# Shaping a nanobody against a HigA antidote protein

The nanobody covered a largely helical surface on an addiction module antidote protein of the HigA family. There, acidic side chains lay beside aromatic and aliphatic ones, with loops completing the site. All structures and outcomes described here were predicted by computation, and none was measured.

Target sequence: MKNGMRPIHPGEILREDYLAPLEMSANALAKAIGVTPARINEIVREERGITADTALRLAKYFGGNAKFWLNLQTTYELRLAETQDTHFLDKIMPLAFS

Starting nanobody: QVQLVESGGGMVQPGGSLRLSCAASGFTFSKHSMSWVRRAPGKGPEWVSSILRIEDYTLYADSVKGRFTISRDNAKNTLYLQMNSLKPEDTALYYCAKMLVPGVIEGADWGQGTQVTVSS

Modelled complex:
Amino acid sequence: MKNGMRPIHPGEILREDYLAPLEMSANALAKAIGVTPARINEIVREERGITADTALRLAKYFGGNAKFWLNLQTTYELRLAETQDTHFLDKIMPLAFS
Amino acid sequence: QVQLVESGGGMVQPGGSLRLSCAASGFTFSKHSMSWVRRAPGKGPEWVSSILRIEDYTLYADSVKGRFTISRDNAKNTLYLQMNSLKPEDTALYYCAKMLVPGVIEGADWGQGTQVTVSS
């Protein structure tokens, strides 16, 4: 059980596991994938999420696939929501098939 | 100098299990993402799984998801791959890799590999 595992923003992974090992700046990445420096800087500061457009550009540039980045984003959003008050879910009755 | 030494390979019947280990030295193990890569006979390298530095976040190729589990022990500088429900198509030379980034082979450091053979 990973109780206490914090939500991990995809920007942290981009910054720490991609840019830092490659000694690449956010501005250099933005130029390489044809987006504004603001977009990449906001992502690595964890102030902006990764959209499908950004995921496609990152997958093209670094390799792999866009689903990797979108899964990171989706996992972050779900984990963040789960760490907040979810009492509203108690009012939802599961659909019964019988 | 980066050194990666894999072990734990062998022959196993379909449906069997194996646990691979990789002893790492020559770098700060906990500060790096680590990967397993395999090469089947006559084929190029295929990425299998990675474990990231951040919170040991794990990634798997679709072909092994649900069957393989990557883990590591930073105190022992050791990377693991638990392989369950093995299939003949999992037959390959399995490498431990220190990749520069997940899924990018350029610049990676590789071990010598450990052979996994799945046949009846």
């Amino acid at each position: 059980m990973k109780n206490g595992m914090r939500p991990i923003h995809p920007g942290e992974i981009l910054r720490e596991d991609y840019l830092a090992p490659l000694e690449m700046s956010a501005n250099a990445l933005a130029k390489a994938i044809g987006v504004t420096p603001a977009r990449i800087n906001e992502i690595v500061r964890e102030e902006r999420g990764i959209t499908a457009d950004t995921a496609l550009r990152l997958a093209k540039y670094f390799g792999g696939n866009a689903k990797f980045w979108l899964n990171l984003q989706t996992t972050y959003e779900l984990r963040l929501a789960e760490t907040q008050d979810t009492h509203f879910l108690d009012k939802i009755m599961p659909l019964a098939f019988s | 100098q980066v050194q990666l030494v894999e072990s734990g390979g062998g022959m196993v019947q379909p449906g069997g299990s194996l646990r691979l280990s990789c002893a790492a030295s020559g770098f700060t193990f906990s500060k790096h993402s680590m990967s397993w890569v395999r090469r089947a006979p006559g084929k190029g390298p295929e990425w299998v799984s990675s474990i990231l530095r951040i919170e040991d976040y794990t990634l798997y190729a679709d072909s092994v998801k649900g069957r393989f589990t990557i883990s590591r022990d930073n105190a022992k500088n050791t990377l693991y791959l638990q392989m369950n429900s093995l299939k003949p198509e999992d037959t390959a030379l399995y490498y431990c890799a220190k990749m520069l980034v997940p899924g990018v082979i350029e610049g990676a450091d590789w071990g010598q590999g450990t052979q996994v053979t799945v046949s009846s």

Residues are numbered sequentially along each chain, not by an antibody scheme. In the binder's CDR2 loop, R53 formed a salt bridge with target D17, while I54, Y57 and L59 rested against target I8, L72 and F68, respectively. In CDR3, L100 met target L22, P102 met target Y18, and V101 touched both. Each mutant carried binder substitutions and was compared with the parent sequence, the best design up to that point.

## Mutant 1

R53->Y with V101->Y was predicted to diminish binding. The complex could not be modelled reliably. Tyrosine lacks the charge for the salt bridge to target D17, and a ring at binder position 101 may have crowded target Y18 and L22.

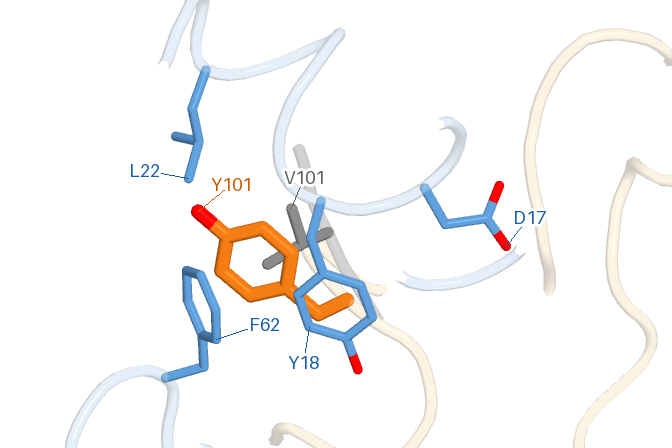
V101->Y near target D17, Y18, L22 and F62, with the old side chain gray, the new one orange and target residues blue. The close-ups each come from a single predicted structure, whose polar contacts are dashed; some don't hold up in repeat predictions, and the text doesn't count them.

## Mutant 2

D56->E with M99->A was predicted to boost binding. Neither original residue had a steady contact. The longer glutamate reached target M5, while A99 in CDR3 remained unengaged. Binder L52 and R53 also gained packing against target D17, and binder Y57 against target I8, suggesting that CDR2 had settled more closely. Both substitutions entered the parent sequence.

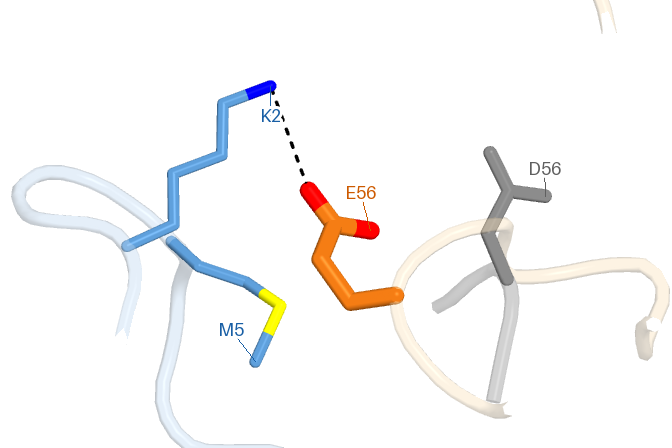
D56->E near target K2 and M5, with the old binder superimposed on the new pose.

## Mutant 3

Combining R53->Y and P102->G was predicted to be very harmful. The parent's R53 had formed salt bridges with target E12 and D17, and its P102 had leaned on target Y18. The mutant had no dependable placement, perhaps because it lost both a complementary charge and proline's rigidity.

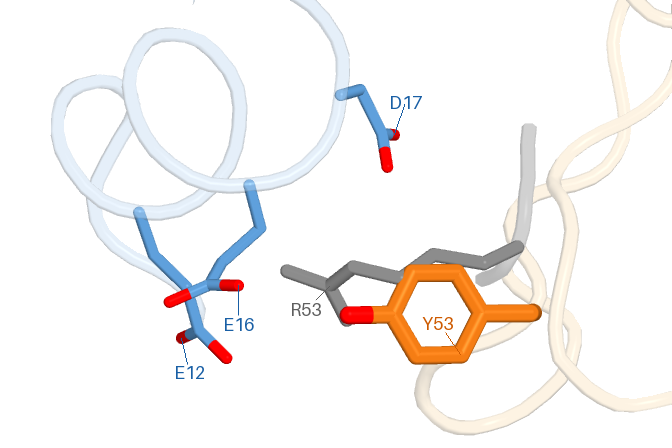
R53->Y near target E12, E16 and D17.

## Mutant 4

L59->M with L100->M left predicted binding about the same. Binder M59 preserved leucine's nonpolar contact with target F68. Binder L100 had only grazed target D17 and P21 in this parent, whereas M100 lay against target L22. That contact brought no evident gain, and the parent sequence stood.

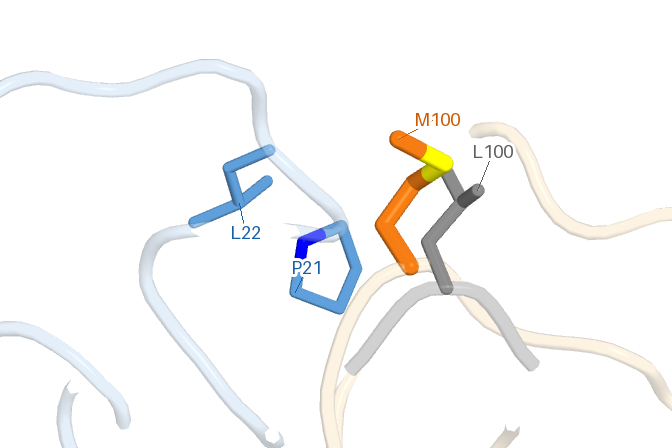
L100->M near target P21 and L22.

## Mutant 5

The mutant carrying T58->I and L59->Y was predicted to bind worse. Binder position 58 lost its faint contact with target F68, while Y59 still met that ring. A rigid aromatic may have fitted less well than leucine, although either substitution could have been responsible.

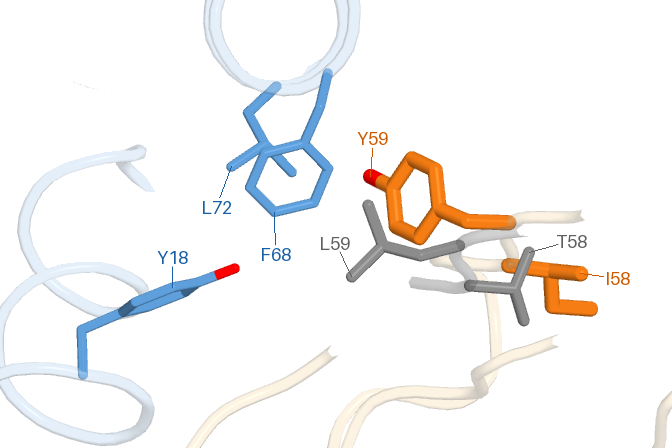
T58->I and L59->Y near target Y18, F68 and L72.

## Mutant 6

Together, S33->T in CDR1 and L100->K in CDR3 were predicted to be helpful. Before and after, binder position 33 only brushed target D17, and position 100 brushed target D17 and P21. Lysine may have suited the acidic surroundings, but the contacts did not explain the gain. Both substitutions were carried forward.

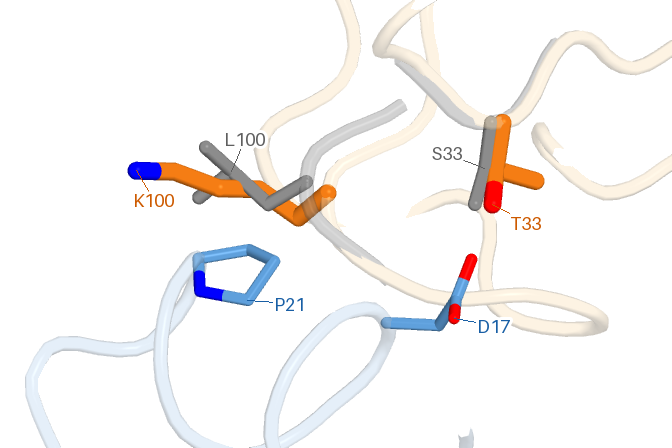
S33->T and L100->K near target D17 and P21.

## Mutant 7

L52->M with I54->Y was predicted to diminish binding. Binder M52 added target F68 to its existing partners, I13 and D17. Binder Y54 kept target I8, reached I13 and hydrogen-bonded to R6 and E12. Elsewhere, binder V101 gained target P21, and binder R53 drew away from target R6 and E16. The added contacts did not account for the loss, though the new side chains may have strained CDR2.

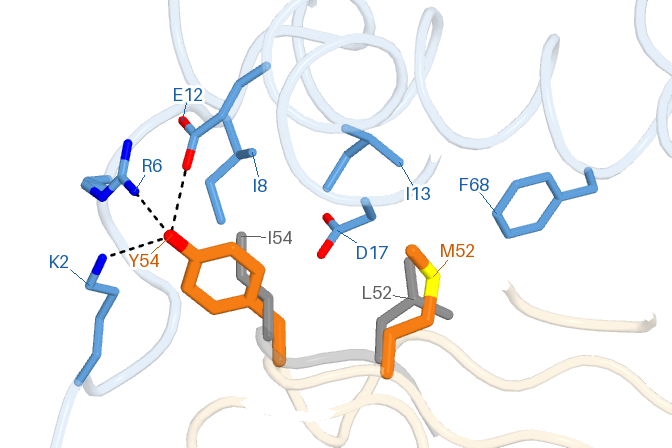
L52->M and I54->Y near target R6, I8, E12, I13, D17 and F68.

## Mutant 8

The pair L52->I and L59->M was predicted to be harmless. Binder position 52 still met target I13 and D17, and position 59 still met target F68. Similarly sized nonpolar side chains apparently served equally well, and the parent sequence was retained.

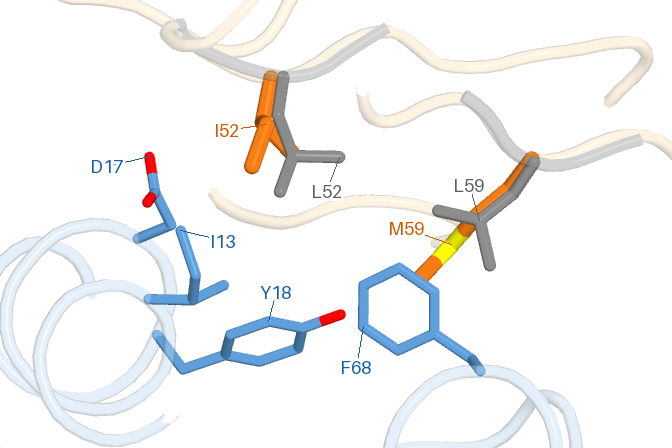
L52->I and L59->M near target I13, D17, Y18 and F68.

## Mutant 9

With E56->A and V101->K, the nanobody was predicted to bind far worse. Binder A56 touched target M5, which E56 had not steadily done in this parent. Binder K101 kept valine's contacts with target Y18 and L22 and reached F62, hydrogen-bonding to its backbone. The cost of burying a charge among these largely nonpolar residues plausibly outweighed the new contacts, although lysine was not tested alone.

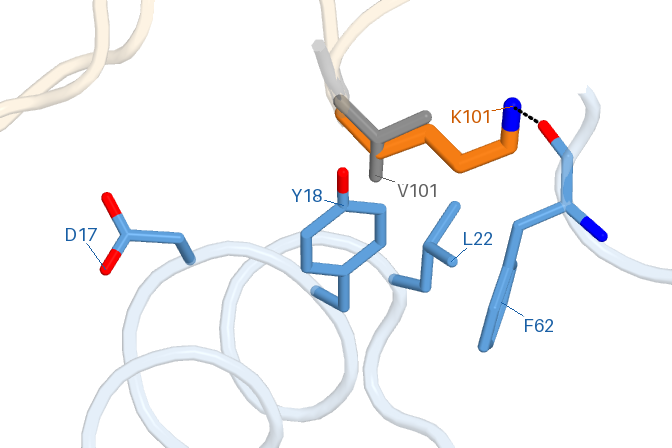
V101->K near target D17, Y18, L22 and F62.

## Mutant 10

L52->W with P102->F was predicted to diminish binding sharply. Binder L52 had fitted against target I13 and D17, and binder P102 against target Y18. No trustworthy complex emerged, so crowding by the large rings remained only a possible explanation.

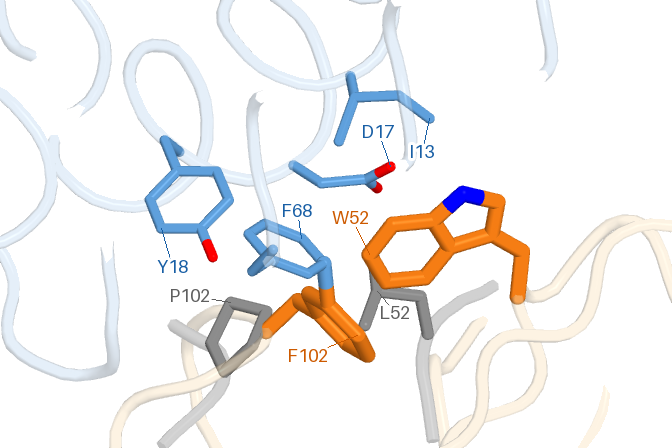
L52->W and P102->F near target I13, D17, Y18 and F68.

## Mutant 11

Introducing L59->H and V101->N was predicted to be highly harmful. The original side chains had offered nonpolar surfaces to target F68, Y18 and L22. Their polar replacements may have matched these residues poorly, but the model was too uncertain to show new contacts.

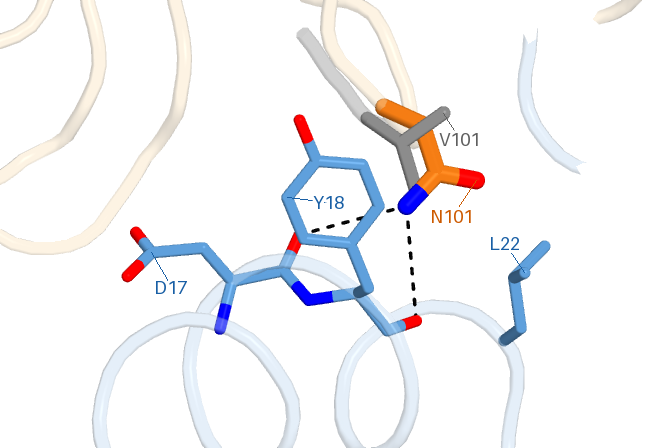
V101->N near target D17, Y18 and L22.

## Mutant 12

T33->A alone was predicted to diminish binding. Both side chains merely skimmed target D17, so the contacts offered no explanation. Threonine may have helped support the binder's loops.

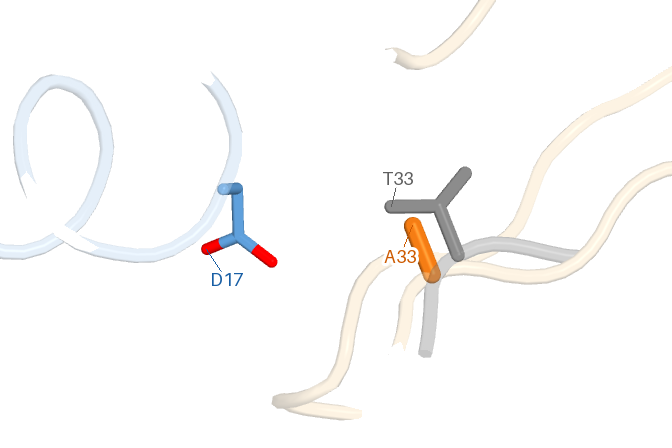
T33->A near target D17.

## Mutant 13

The mutant with Y57->T and L59->G was predicted to bind much worse. Binder Y57 had spanned target I8, I13 and L72, whereas threonine scarcely reached the latter two. Glycine gave up leucine's contact with target F68. Together, the substitutions probably removed too much hydrophobic packing.

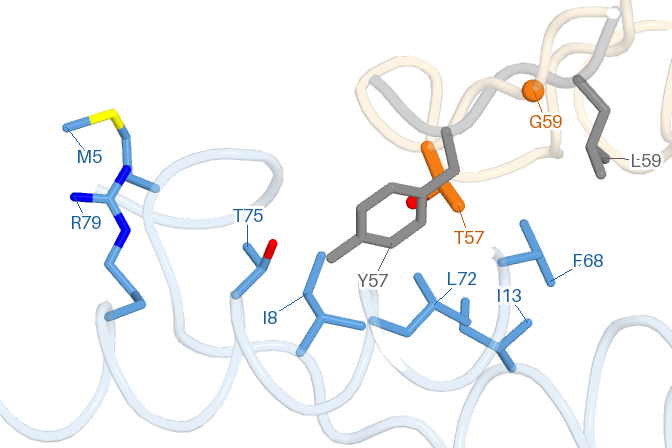
Y57->T and L59->G near target I8, I13, F68 and L72.

## Mutant 14

On its own, L59->Q was predicted to be harmless. Glutamine maintained the contact with target F68 and added a hydrogen bond to target Y18, while binder L52 lost target I13. A polar group thus seemed acceptable here if the side chain could still pack. The parent sequence stayed unchanged.

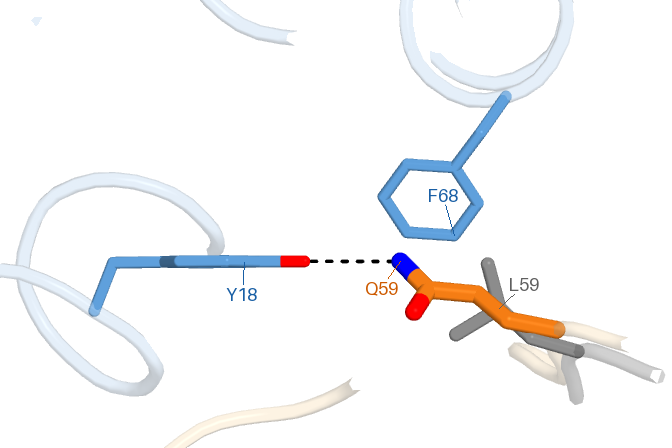
L59->Q near target Y18 and F68.

## Mutant 15

V101->A was predicted to boost binding. Alanine retained valine's contacts with target Y18 and L22, while binder R53 lost its packing against target E16. A single methyl group may have let CDR3 sit more comfortably on the hydrophobic patch. The substitution joined the parent sequence.

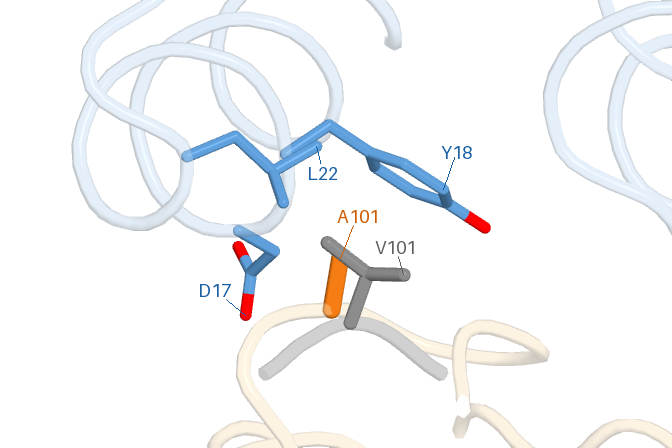
V101->A near target D17, Y18 and L22.

## Mutant 16

With G103->V in CDR3, the nanobody was predicted to bind better. Glycine had made only glancing contact with target F62, whereas valine rested on target G63. The new side chain probably covered loop backbone that the target's glycine left accessible. This substitution was kept.

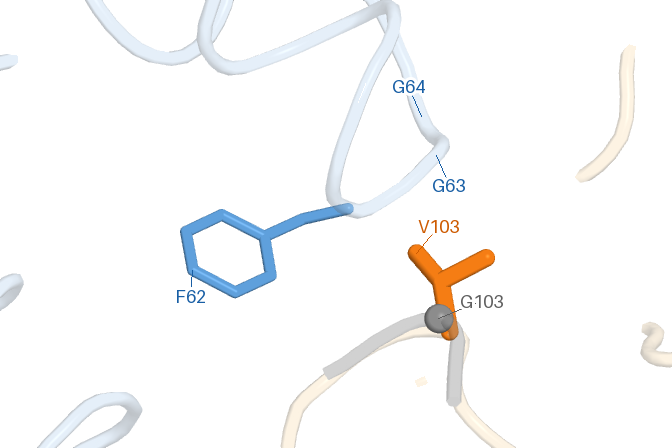
G103->V near target F62, G63 and G64.

## The resulting design and the target's preferences

Mutant 16 was the best design overall and was predicted to bind far better than the starting nanobody. It carried S33->T, D56->E, M99->A, L100->K, V101->A and G103->V, and its interface was modelled with confidence.

Final nanobody: QVQLVESGGGMVQPGGSLRLSCAASGFTFSKHTMSWVRRAPGKGPEWVSSILRIEEYTLYADSVKGRFTISRDNAKNTLYLQMNSLKPEDTALYYCAKAKAPVVIEGADWGQGTQVTVSS

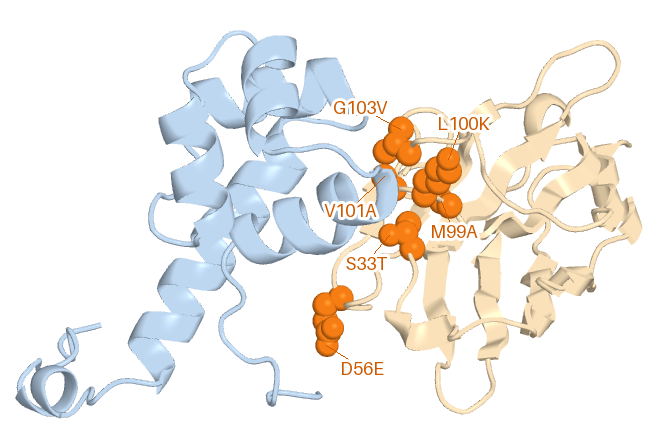
The final complex, with the target pale blue, the binder pale orange and side chains that differ from the start as orange spheres.

In the binder's CDR2, the predictions favored a positive charge amid nonpolar packing. R53 paired with target E12 and D17, while the broad ring of Y57 covered target M5, I8, I13 and L72. Aliphatic residues suited binder position 52, beside target I13, and position 54, beside target I8. Binder position 59 accepted leucine, methionine or glutamine against target F68.

In CDR3, the predictions favored compact nonpolar residues: A101 against target Y18 and L22, P102 against target Y18, and V103 against target G63. At the margin, threonine was preferred to alanine at binder position 33. Binder E56, A99 and K100 arrived in paired substitutions, so their individual value remained unknown.

The changes to avoid, all inferred from pairs, were removing the binder's R53 charge, replacing P102, shrinking positions 57 and 59 together, adding rings at 52, 54 or 59, and placing a bulky, polar or charged side chain at 101.